Biochemist: What surface does this antibody Fv cover on its target, a C2 domain-containing protein from an uncultured Caudovirales phage?

The target, possibly one domain of the protein: MADVEKLHYKIGLSGTYWDKKPIYSILVNDQVKETRQIDTASDEVFFVEFDCEVLEGPCTLKIRLENKENPDTVTDDTTEEFVILKDMLLNIESVEIDEIDLGNLLFTAKFIGDDPSRPVLDKCKHLGWNGAWTLEFTSPFYIWLLENI

The starting Fv: VH: EVQLLESGGGVVQPGGSLRLSCAASGFTLSDYTMNWVRQAPGRGLEWVSAIRDKNGRQYYADSVKGRFTISRDNSKNTLYLQMNSLRAEDTAVYYCAKQGQAPDSEFYFPGLDYWGQGTLVTVSS VL: DIVMTQSPLSLPVTPGEPASISCRSSQSLLNEYGKYNLDWYLQKPGQSPQLLIYLASKRVSGVPDRFSGSGSGTDFTLKISRVEAEDVGVYYCMQSKRVRLTFGQGTRLEIK

The two are predicted to dock like this:
């Protein structure tokens, strides 16, 4: 019988946008915990909190950008250089699990876009296309922390 | 799976015309700047033309301007190069290449990350 | 146009030895994001070019870690720490700061 661990998550997010507001999803072990359109001002931080039980062993926390479309990035086409004028981003500001701020452990996460032609990004906290930011950890969470400090 | 598949190369006389095609799969062609790059036999790589993502603004190397036209058909996910008034110095393998950039505020990936196999154009009498 | 100049143009190497290729641009390749729009490509005999390094120093997934890119401003270097037989081909640097892309002349790496 696998042991169950109940963890408390507190996730700080913000959206950068000029028109359409980002829609995000948060998943633990691929189970959707929240899907919501940002209702705060551009670059204003808000927090999402929930409890979630996980089985002992490998776990994932995923944060997804869901609704970005090509026109949500505006580029300057008057020059031969690639210059962005306006953009839509989902920003991952902080992650706390059981009141422990993960800090630089967030940079172990990988961002994988839904478009397979986009590169996998390391150390990414600003999501600029649709896809999943995935943090891998293990339960018991405390043991995972000790192994990664 | 990302693929680019060129076709339409062949042998043509000087002053003739050819239309190259590049069928794209695994991504939406209009989301990316697409390029034609050529390589004359035994020579290095030479950029020929690009079509920008979104509005489809077109760019040409001076050596081909006025003679070549880049275009795309988004319903077929296909890039084209119409080559008119061909010259002997246009003889080359022509590659279709996807630019990997997706401009955003933090990460910018501008390289030619996917290339086709190339199609040979020979201009000779 | 931004002119790209490579050296050497021919690079014979003994297997297992290091190799270094220099690329110089006529203008700074620094973009607004603090990165350099400089790529390295390998064209193996009879193949299409393939991207090895982007943004001056970032390896494409699957590229061996014996390849490394460095540099800033106008001066860039590709290094191979231990050359292997499969590394034979022509190496190109390219700037992508502007839509009008430009390549270096190429460096032919050969086993001597």
């Amino acid at each position: 019988m696998a042991d169950v661990e109940k963890l408390h998550y507190k996730i700080g997010l913000s959206g950068t946008y000029w028109d359409k507001k980002p829609i995000y999803s948060i998943l633990v072990n691929d189970q959707v915990k929240e899907t919501r359109q940002i209702d705060t001002a551009s670059d204003e931080v808000f927090f999402v909190e929930f409890d979630c039980e996980v089985l002992e062993g490998p776990c994932t926390l995923k944060i997804r950008l869901e609704n970005k479309e090509n026109p949500d990035t505006v580029t300057d086409d008057t020059t031969e250089e690639f210059v962005i004028l306006k953009d839509m981003l989902l920003n991952i500001e902080s992650v706390e699990i059981d009141e422990i701020d993960l800090g630089n452990l967030l940079f172990t996460a990988k961002f994988i876009g839904d478009d397979p032609s986009r590169p996998v990004l390391d150390k990414c906290k600003h999501l600029g296309w649709n896809g999943a930011w995935t943090l891998e950890f293990t339960s018991p969470f405390y043991i995972w922390l000790l192994e990664n400090i | 799976e990302v693929q680019l598949l060129e076709s339409g190369g062949g042998v043509v006389q000087p002053g003739g015309s050819l239309r190259l095609s590049c069928a794209a799969s695994g991504f939406t062609l209009s989301d990316y700047t697409m390029n034609w790059v050529r390589q004359a036999p035994g020579r290095g790589l030479e950029w020929v033309s690009a079509i920008r993502d979104k509005n489809g603004r077109q760019y040409y190397a001076d050596s081909v301007k006025g003679r070549f036209t880049i275009s795309r058909d988004n319903s077929k996910n296909t890039l084209y190069l119409q080559m008119n008034s061909l010259r002997a110095e246009d003889t080359a393998v022509y590659y279709c290449a996807k630019q990997g950039q997706a401009p955003d505020s933090e990460f910018y990936f501008p390289g030619l990350d996917y290339w086709g196999q190339g199609t040979l154009v020979t201009v000779s009498s | 146009d931004i002119v790209m100049t490579q050296s050497p143009l021919s690079l014979p190497v003994t297997p297992g030895e290091p190799a270094s290729i220099s690329c110089r641009s006529s203008q700074s390749l620094l973009n607004e994001y603090g990165k350099y729009n400089l790529d390295w490509y390998l064209q193996k005999p009879g193949q299409s070019p393939q991207l090895l390094i982007y943004l001056a120093s970032k390896r494409v997934s699957g590229v061996p870690d014996r390849f490394s890119g460095s540099g800033s401003g106008t001066d860039f270097t590709l290094k191979i720490s231990r050359v292997e037989a499969e590394d034979v081909g022509v190496y190109y640097c390219m700037q992508s700061k502007r839509v009008r892309l430009t390549f270096g002349q190429g460096t032919r790496l050969e086993i001597k």

Structural biologist: Mostly loops. One stretch has acidic D77, E80 and E81 beside hydrophobic F82, V83 and I84, and another runs from D115 through S117, R118 and P119. Antibody residues are labelled VH or VL and numbered sequentially along each chain; the rest are the target's. All structures and effects on binding here are computed, not measured.

Biochemist: With the starting Fv as the reference, what does VH Y32Q+Y108F do?

Structural biologist: VH Y32, in CDR-H1, hydrogen-bonds to D115, S117 and R118, while VH Y108, in CDR-H3, rests against F82. The pair is predicted to weaken binding sharply. No reliable pose emerges, so I cannot say which contacts fail.

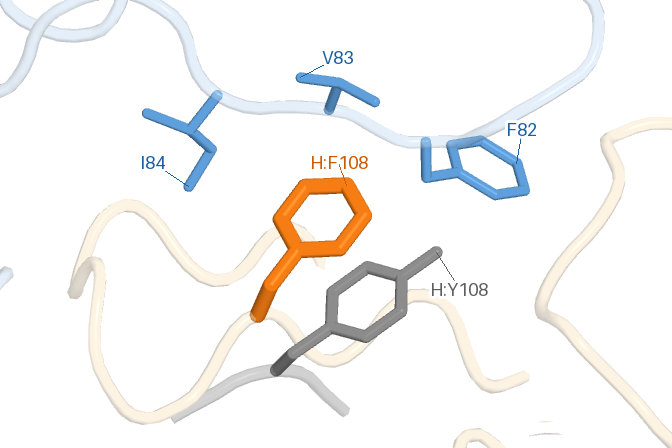
VH Y108F near F82, V83 and I84, with the old side chain gray, the new one orange and target residues blue. Here and below, any dashes link polar atoms that lie close in one sampled model; the description keeps to bonds found in a majority of the models.

Biochemist: And VH T33M+Y108L?

Structural biologist: VH T33 only grazes F82, which VH Y108 packs against. Computed binding goes down. Both replacements contact F82, but VH R52 and VH Q99 lose it, and VH Y59 leaves E80. The methionine may crowd out its neighbours.

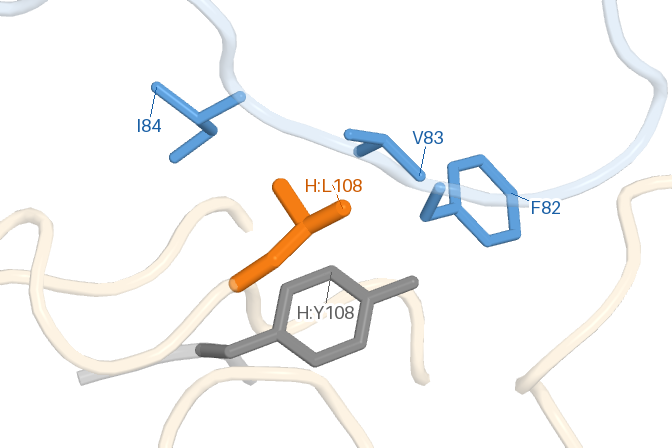
VH Y108L beside F82, V83 and I84.

Biochemist: What about VH N55Y+S105D+Y108H?

Structural biologist: VH N55, in CDR-H2, hydrogen-bonds to D77, the VH S105 backbone bonds to D87, and VH Y108 meets F82. This design is expected to reduce affinity. The histidine packs against F82 and I84, but the bonds to D77 and D87 disappear, a plausible cost.

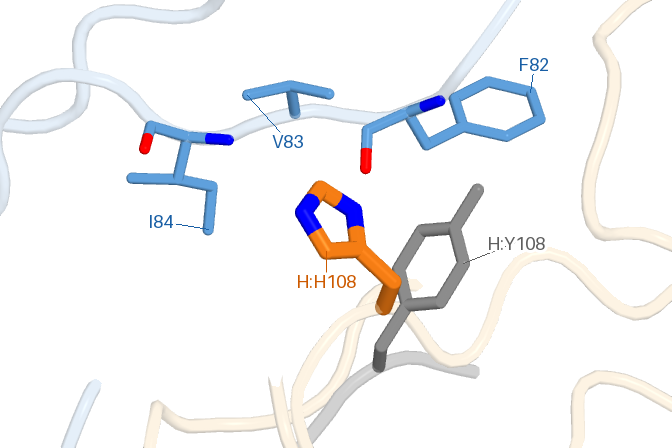
VH Y108H with F82, V83 and I84.

Biochemist: How does VH A102Y+E106T plus VL V99I fare?

Structural biologist: VH A102 and VH E106 skim W129 and H126, respectively. VL V99, in CDR-L3, pairs backbones with E80 and packs against E80 and F82. Predicted binding is essentially unchanged, so the reference stays. The isoleucine preserves valine's contacts, the tyrosine hardly reaches R118, and threonine's packing on L89 and H126 brings no net gain.

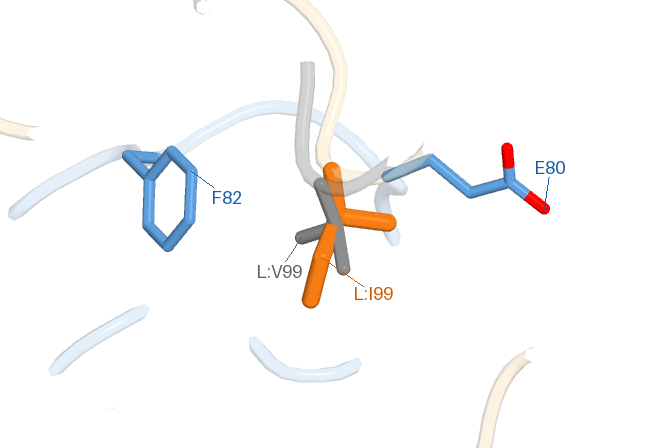
VL V99I next to E80 and F82.

Biochemist: What happens with VH D53S+K98N?

Structural biologist: VH D53 brushes N70, and VH K98 lies against S117. Computed binding drops steeply. The complex has no dependable pose, leaving the cause open.

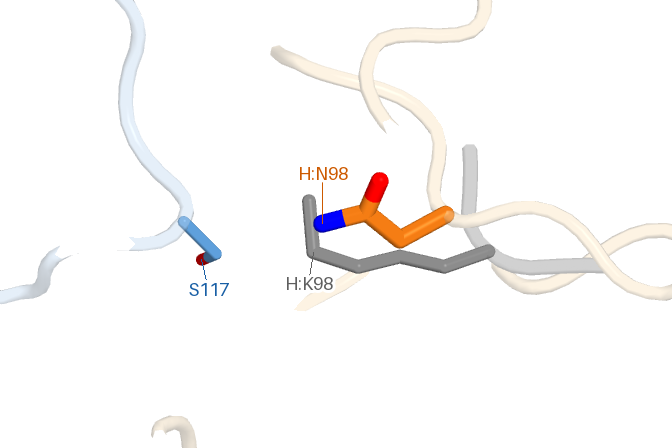
VH K98N and the target's S117.

Biochemist: And VL E32V+S96M+V99R?

Structural biologist: VL E32 contacts V83, VL S96 is at the fringe of F82, and VL V99 holds E80 and F82. Together they are predicted to weaken binding. The arginine adds bonds to the D76 and T79 backbones, and the methionine reaches F82. However, the V83 contact fades, VH R52 loses F82, VH K54 its N70 bond, and VH Y59 loses E80. The added bulk may unsettle CDR-H2.

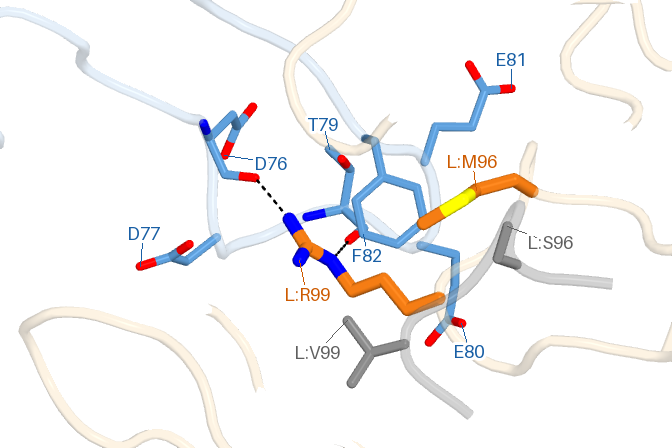
VL V99R+S96M with D76, D77, T79, E80, E81 and F82.

Biochemist: What of VH F27H+S30H+N55T?

Structural biologist: VH F27 leans on S117, VH S30 just reaches N70, and VH N55 bonds to D77. Expected affinity falls. The threonine keeps the D77 bond, while neither histidine engages the target much, so the loss may lie in CDR-H1.

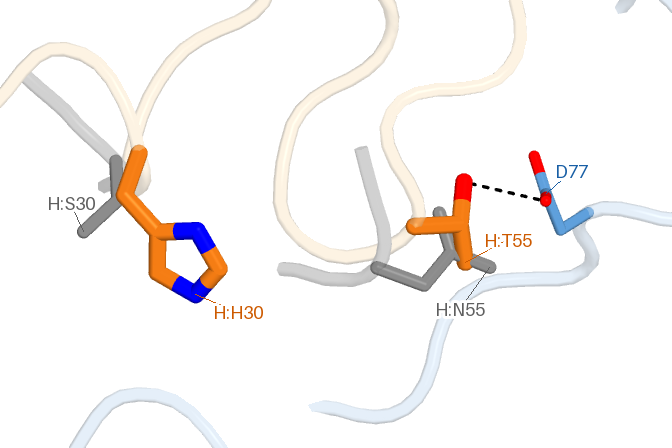
VH N55T+S30H, shown with D77.

Biochemist: And VH F107P plus VL Y33F?

Structural biologist: VH F107 packs against L121, and VL Y33 lightly touches I84. Computed binding goes down. Neither new residue keeps a stable contact, and VH Q99 slips off F82. Proline removes an aromatic surface and may also bend CDR-H3.

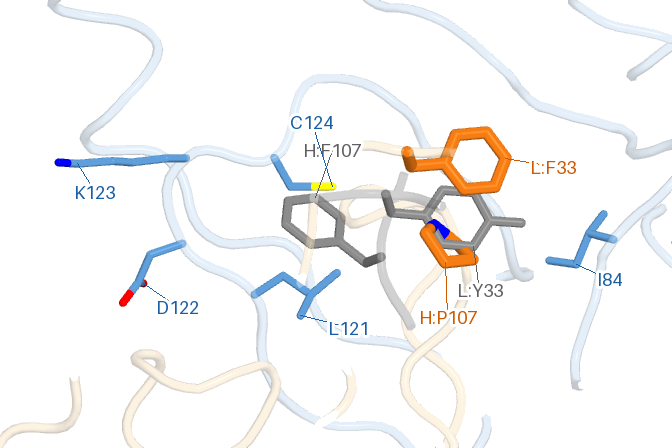
VL Y33F and VH F107P with I84, L121, D122, K123 and C124.

Biochemist: What does VH P110T+D113N do?

Structural biologist: Both sit in CDR-H3, where VH P110 has no lasting target contact and VH D113 grazes S117. This design is predicted to strengthen binding and becomes the reference. The threonine packs against F82, and both the asparagine and VH K98 bond to the S117 backbone, although VH R52 loses its salt bridge to D77. Unlike aspartate, asparagine can donate a hydrogen bond, and removing proline may let the loop settle. Either could be responsible.

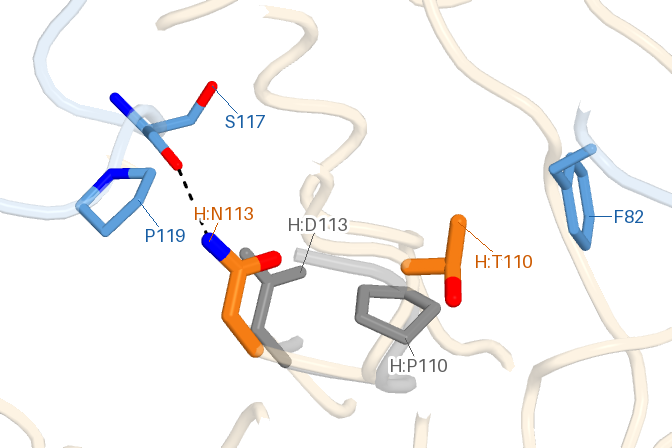
VH D113N+P110T with F82, S117 and P119.

Biochemist: From there, what about VH N55S+R57K+Q101F?

Structural biologist: VH N55 bonds to D77, VH R57 to the D77 backbone, and the VH Q101 backbone to R118. The combination is expected to enhance affinity, making it the new reference. The serine holds D77 through both side chain and backbone, while the lysine scarcely touches it. VH R52 regains its salt bridge and bonds to the T79 backbone. The phenylalanine takes over P119 from VH F109. A compact serine may let D77 nestle closer, and aromatic rings suit proline, but their shares cannot be separated.

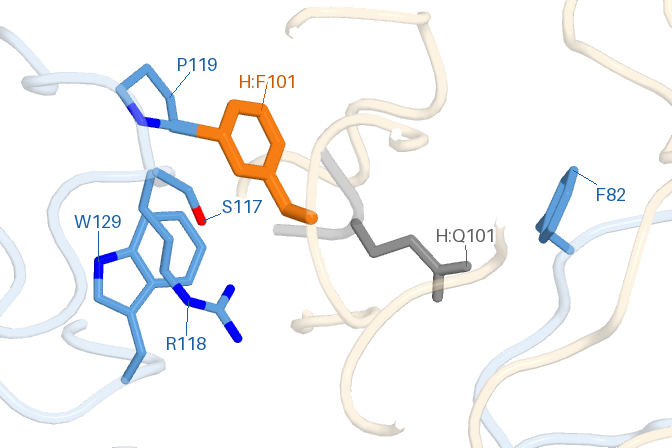
VH Q101F with F82, S117, R118, P119 and W129.

Biochemist: And VH D53N+Y108M+Y114W?

Structural biologist: VH D53 skims N70, VH Y108 now covers F82 and I84, and VH Y114 rests on S117. Computed binding holds about level, and the reference stands. Methionine and tryptophan reproduce the old packing, while the asparagine has no steady contact. Apparently VH position 108 need not be aromatic in this setting.

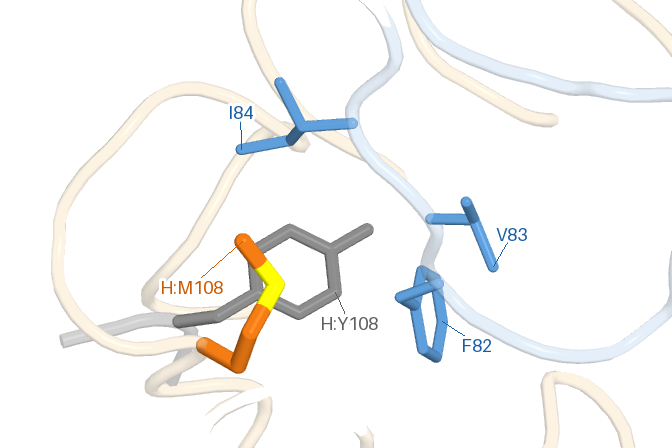
VH Y108M alongside F82, V83 and I84.

Biochemist: How about VH F27I+D104L?

Structural biologist: VH F27 packs against S117, and VH D104 is now at the edge of D87. The pair is expected to reduce affinity. The leucine gains packing on I84 and D87 and a backbone bond to D87, but the isoleucine only skims D115 and S117. As with histidine there, loosening the S117 contact may be the cost.

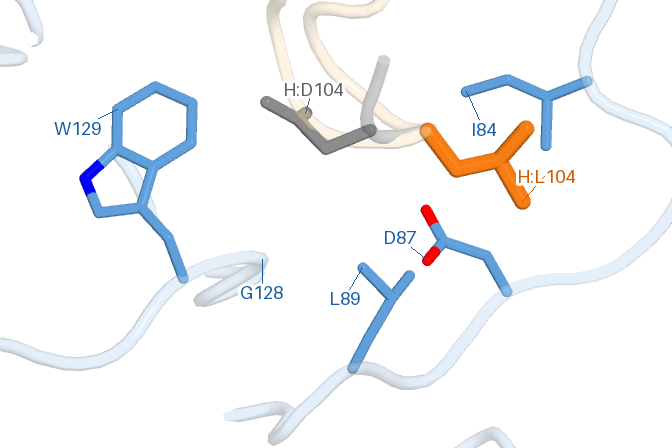
VH D104L with I84, D87, L89, G128 and W129.

Biochemist: What about VH Y32N plus VL Y33I?

Structural biologist: VH Y32 bonds to D115, S117 and R118. In this reference, VL Y33 packs against I84 and bonds to its backbone. Predicted binding weakens. Both replacements lose touch with the target, probably lacking tyrosine's reach, and the VH S55 hold on D77 loosens.

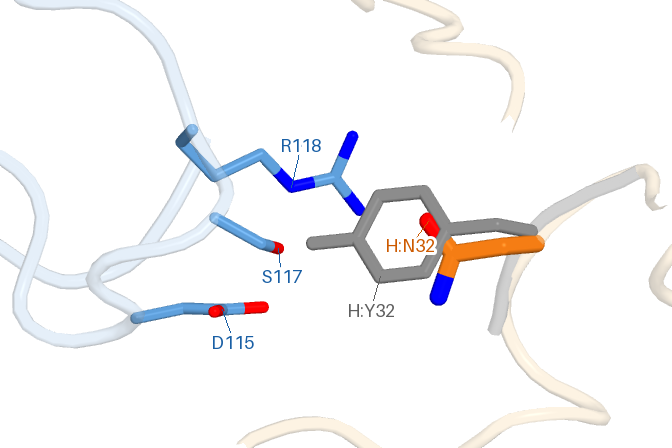
VH Y32N with D115, S117 and R118.

Biochemist: And VH Y32A plus VL S96I?

Structural biologist: VH Y32 has that same network, and VL S96 grazes F82. Computed binding goes down a long way. Alanine cannot supply the hydrogen bonds, isoleucine still barely meets F82, and VH S55 again loosens on D77. New CDR-H3 packing on F82, H126 and G128 evidently fails to compensate.

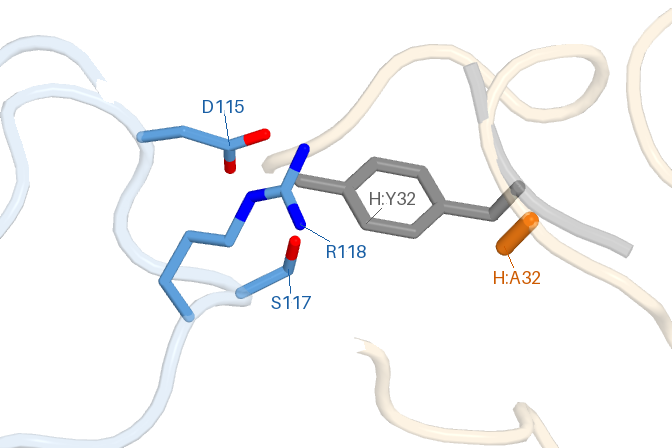
VH Y32A near D115, S117 and R118.

Biochemist: What does VH K98N plus VL Y54W do?

Structural biologist: VH K98 packs against S117 and bonds to its backbone, while framework residue VL Y54 brushes P119 and L121. Expected affinity hardly moves, so the reference is kept. The asparagine bonds to S117, and the tryptophan packs against L121. The earlier steep drop with VH K98N may therefore reflect VH D53S or the different background, unless the tryptophan compensates here.

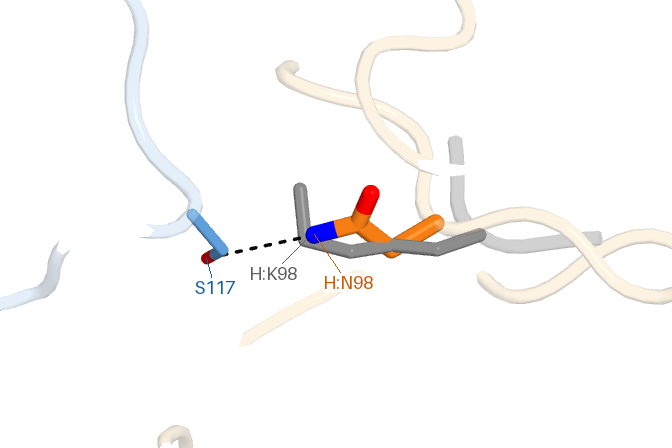
VH K98N beside S117.

Biochemist: And VH Y32Q plus VL R100M?

Structural biologist: VH Y32 engages D115, S117 and R118, and VL R100 forms a salt bridge with E80. This is predicted to weaken binding greatly. The glutamine barely reaches its loop, the uncharged methionine leaves E80, and so does VH Y59. Losing polar anchors on both target loops is the likely reason.

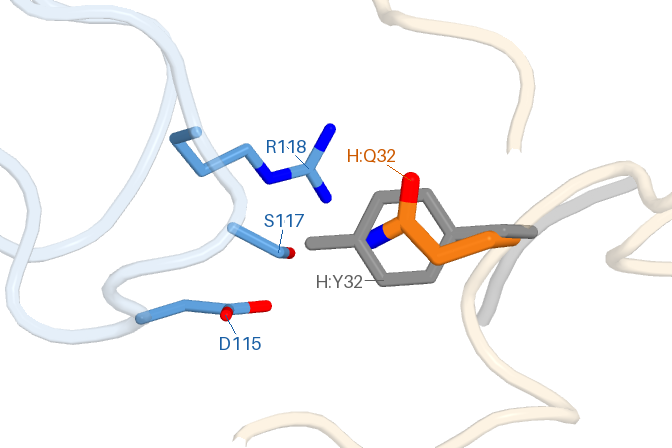
VH Y32Q facing D115, S117 and R118.

Biochemist: Which design comes out best overall?

Structural biologist: The one carrying VH N55S+R57K+Q101F+P110T+D113N. Its computed binding is far stronger than the starting Fv's, with moderate confidence in the modelled interface.

Its sequence: VH: EVQLLESGGGVVQPGGSLRLSCAASGFTLSDYTMNWVRQAPGRGLEWVSAIRDKSGKQYYADSVKGRFTISRDNSKNTLYLQMNSLRAEDTAVYYCAKQGFAPDSEFYFTGLNYWGQGTLVTVSS VL: DIVMTQSPLSLPVTPGEPASISCRSSQSLLNEYGKYNLDWYLQKPGQSPQLLIYLASKRVSGVPDRFSGSGSGTDFTLKISRVEAEDVGVYYCMQSKRVRLTFGQGTRLEIK

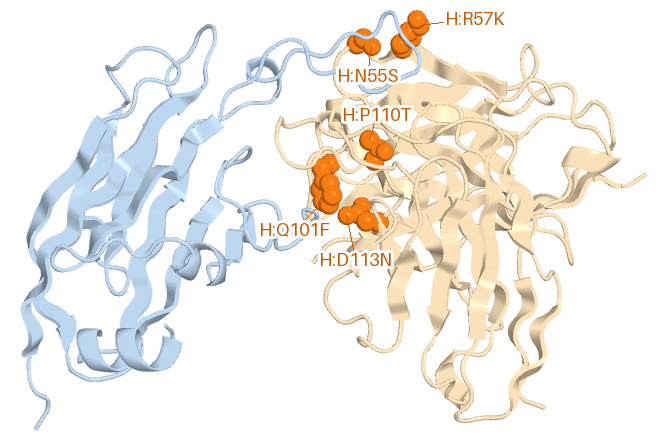
The whole final complex, with the target pale blue, the binder pale orange and side chains that differ from the start as orange spheres.

Biochemist: So what does this target want from a binder?

Structural biologist: For the D115 to P119 loop, the predictions favor hydrogen bonds and aromatic packing: tyrosine at VH 32, phenylalanine at VH 27 and VH 101, and donors to S117 at VH 98 and VH 113. For the acidic loop, they favor arginines at VH 52, VL 98 and VL 100, facing D77, E81 and E80, with a small serine at VH 55. F82 and I84 suit close packing from VH Y108, VH T110, VL Y33 and VL V99, with methionine at VH 108 and isoleucine at VL 99 apparently tolerated.

Mutations always came in groups, so each assignment is an inference. Even so, the predictions argue against replacing VH Y32, VH F27 or VL Y33, removing the charge facing E80, or adding bulk around F82 that displaces existing contacts.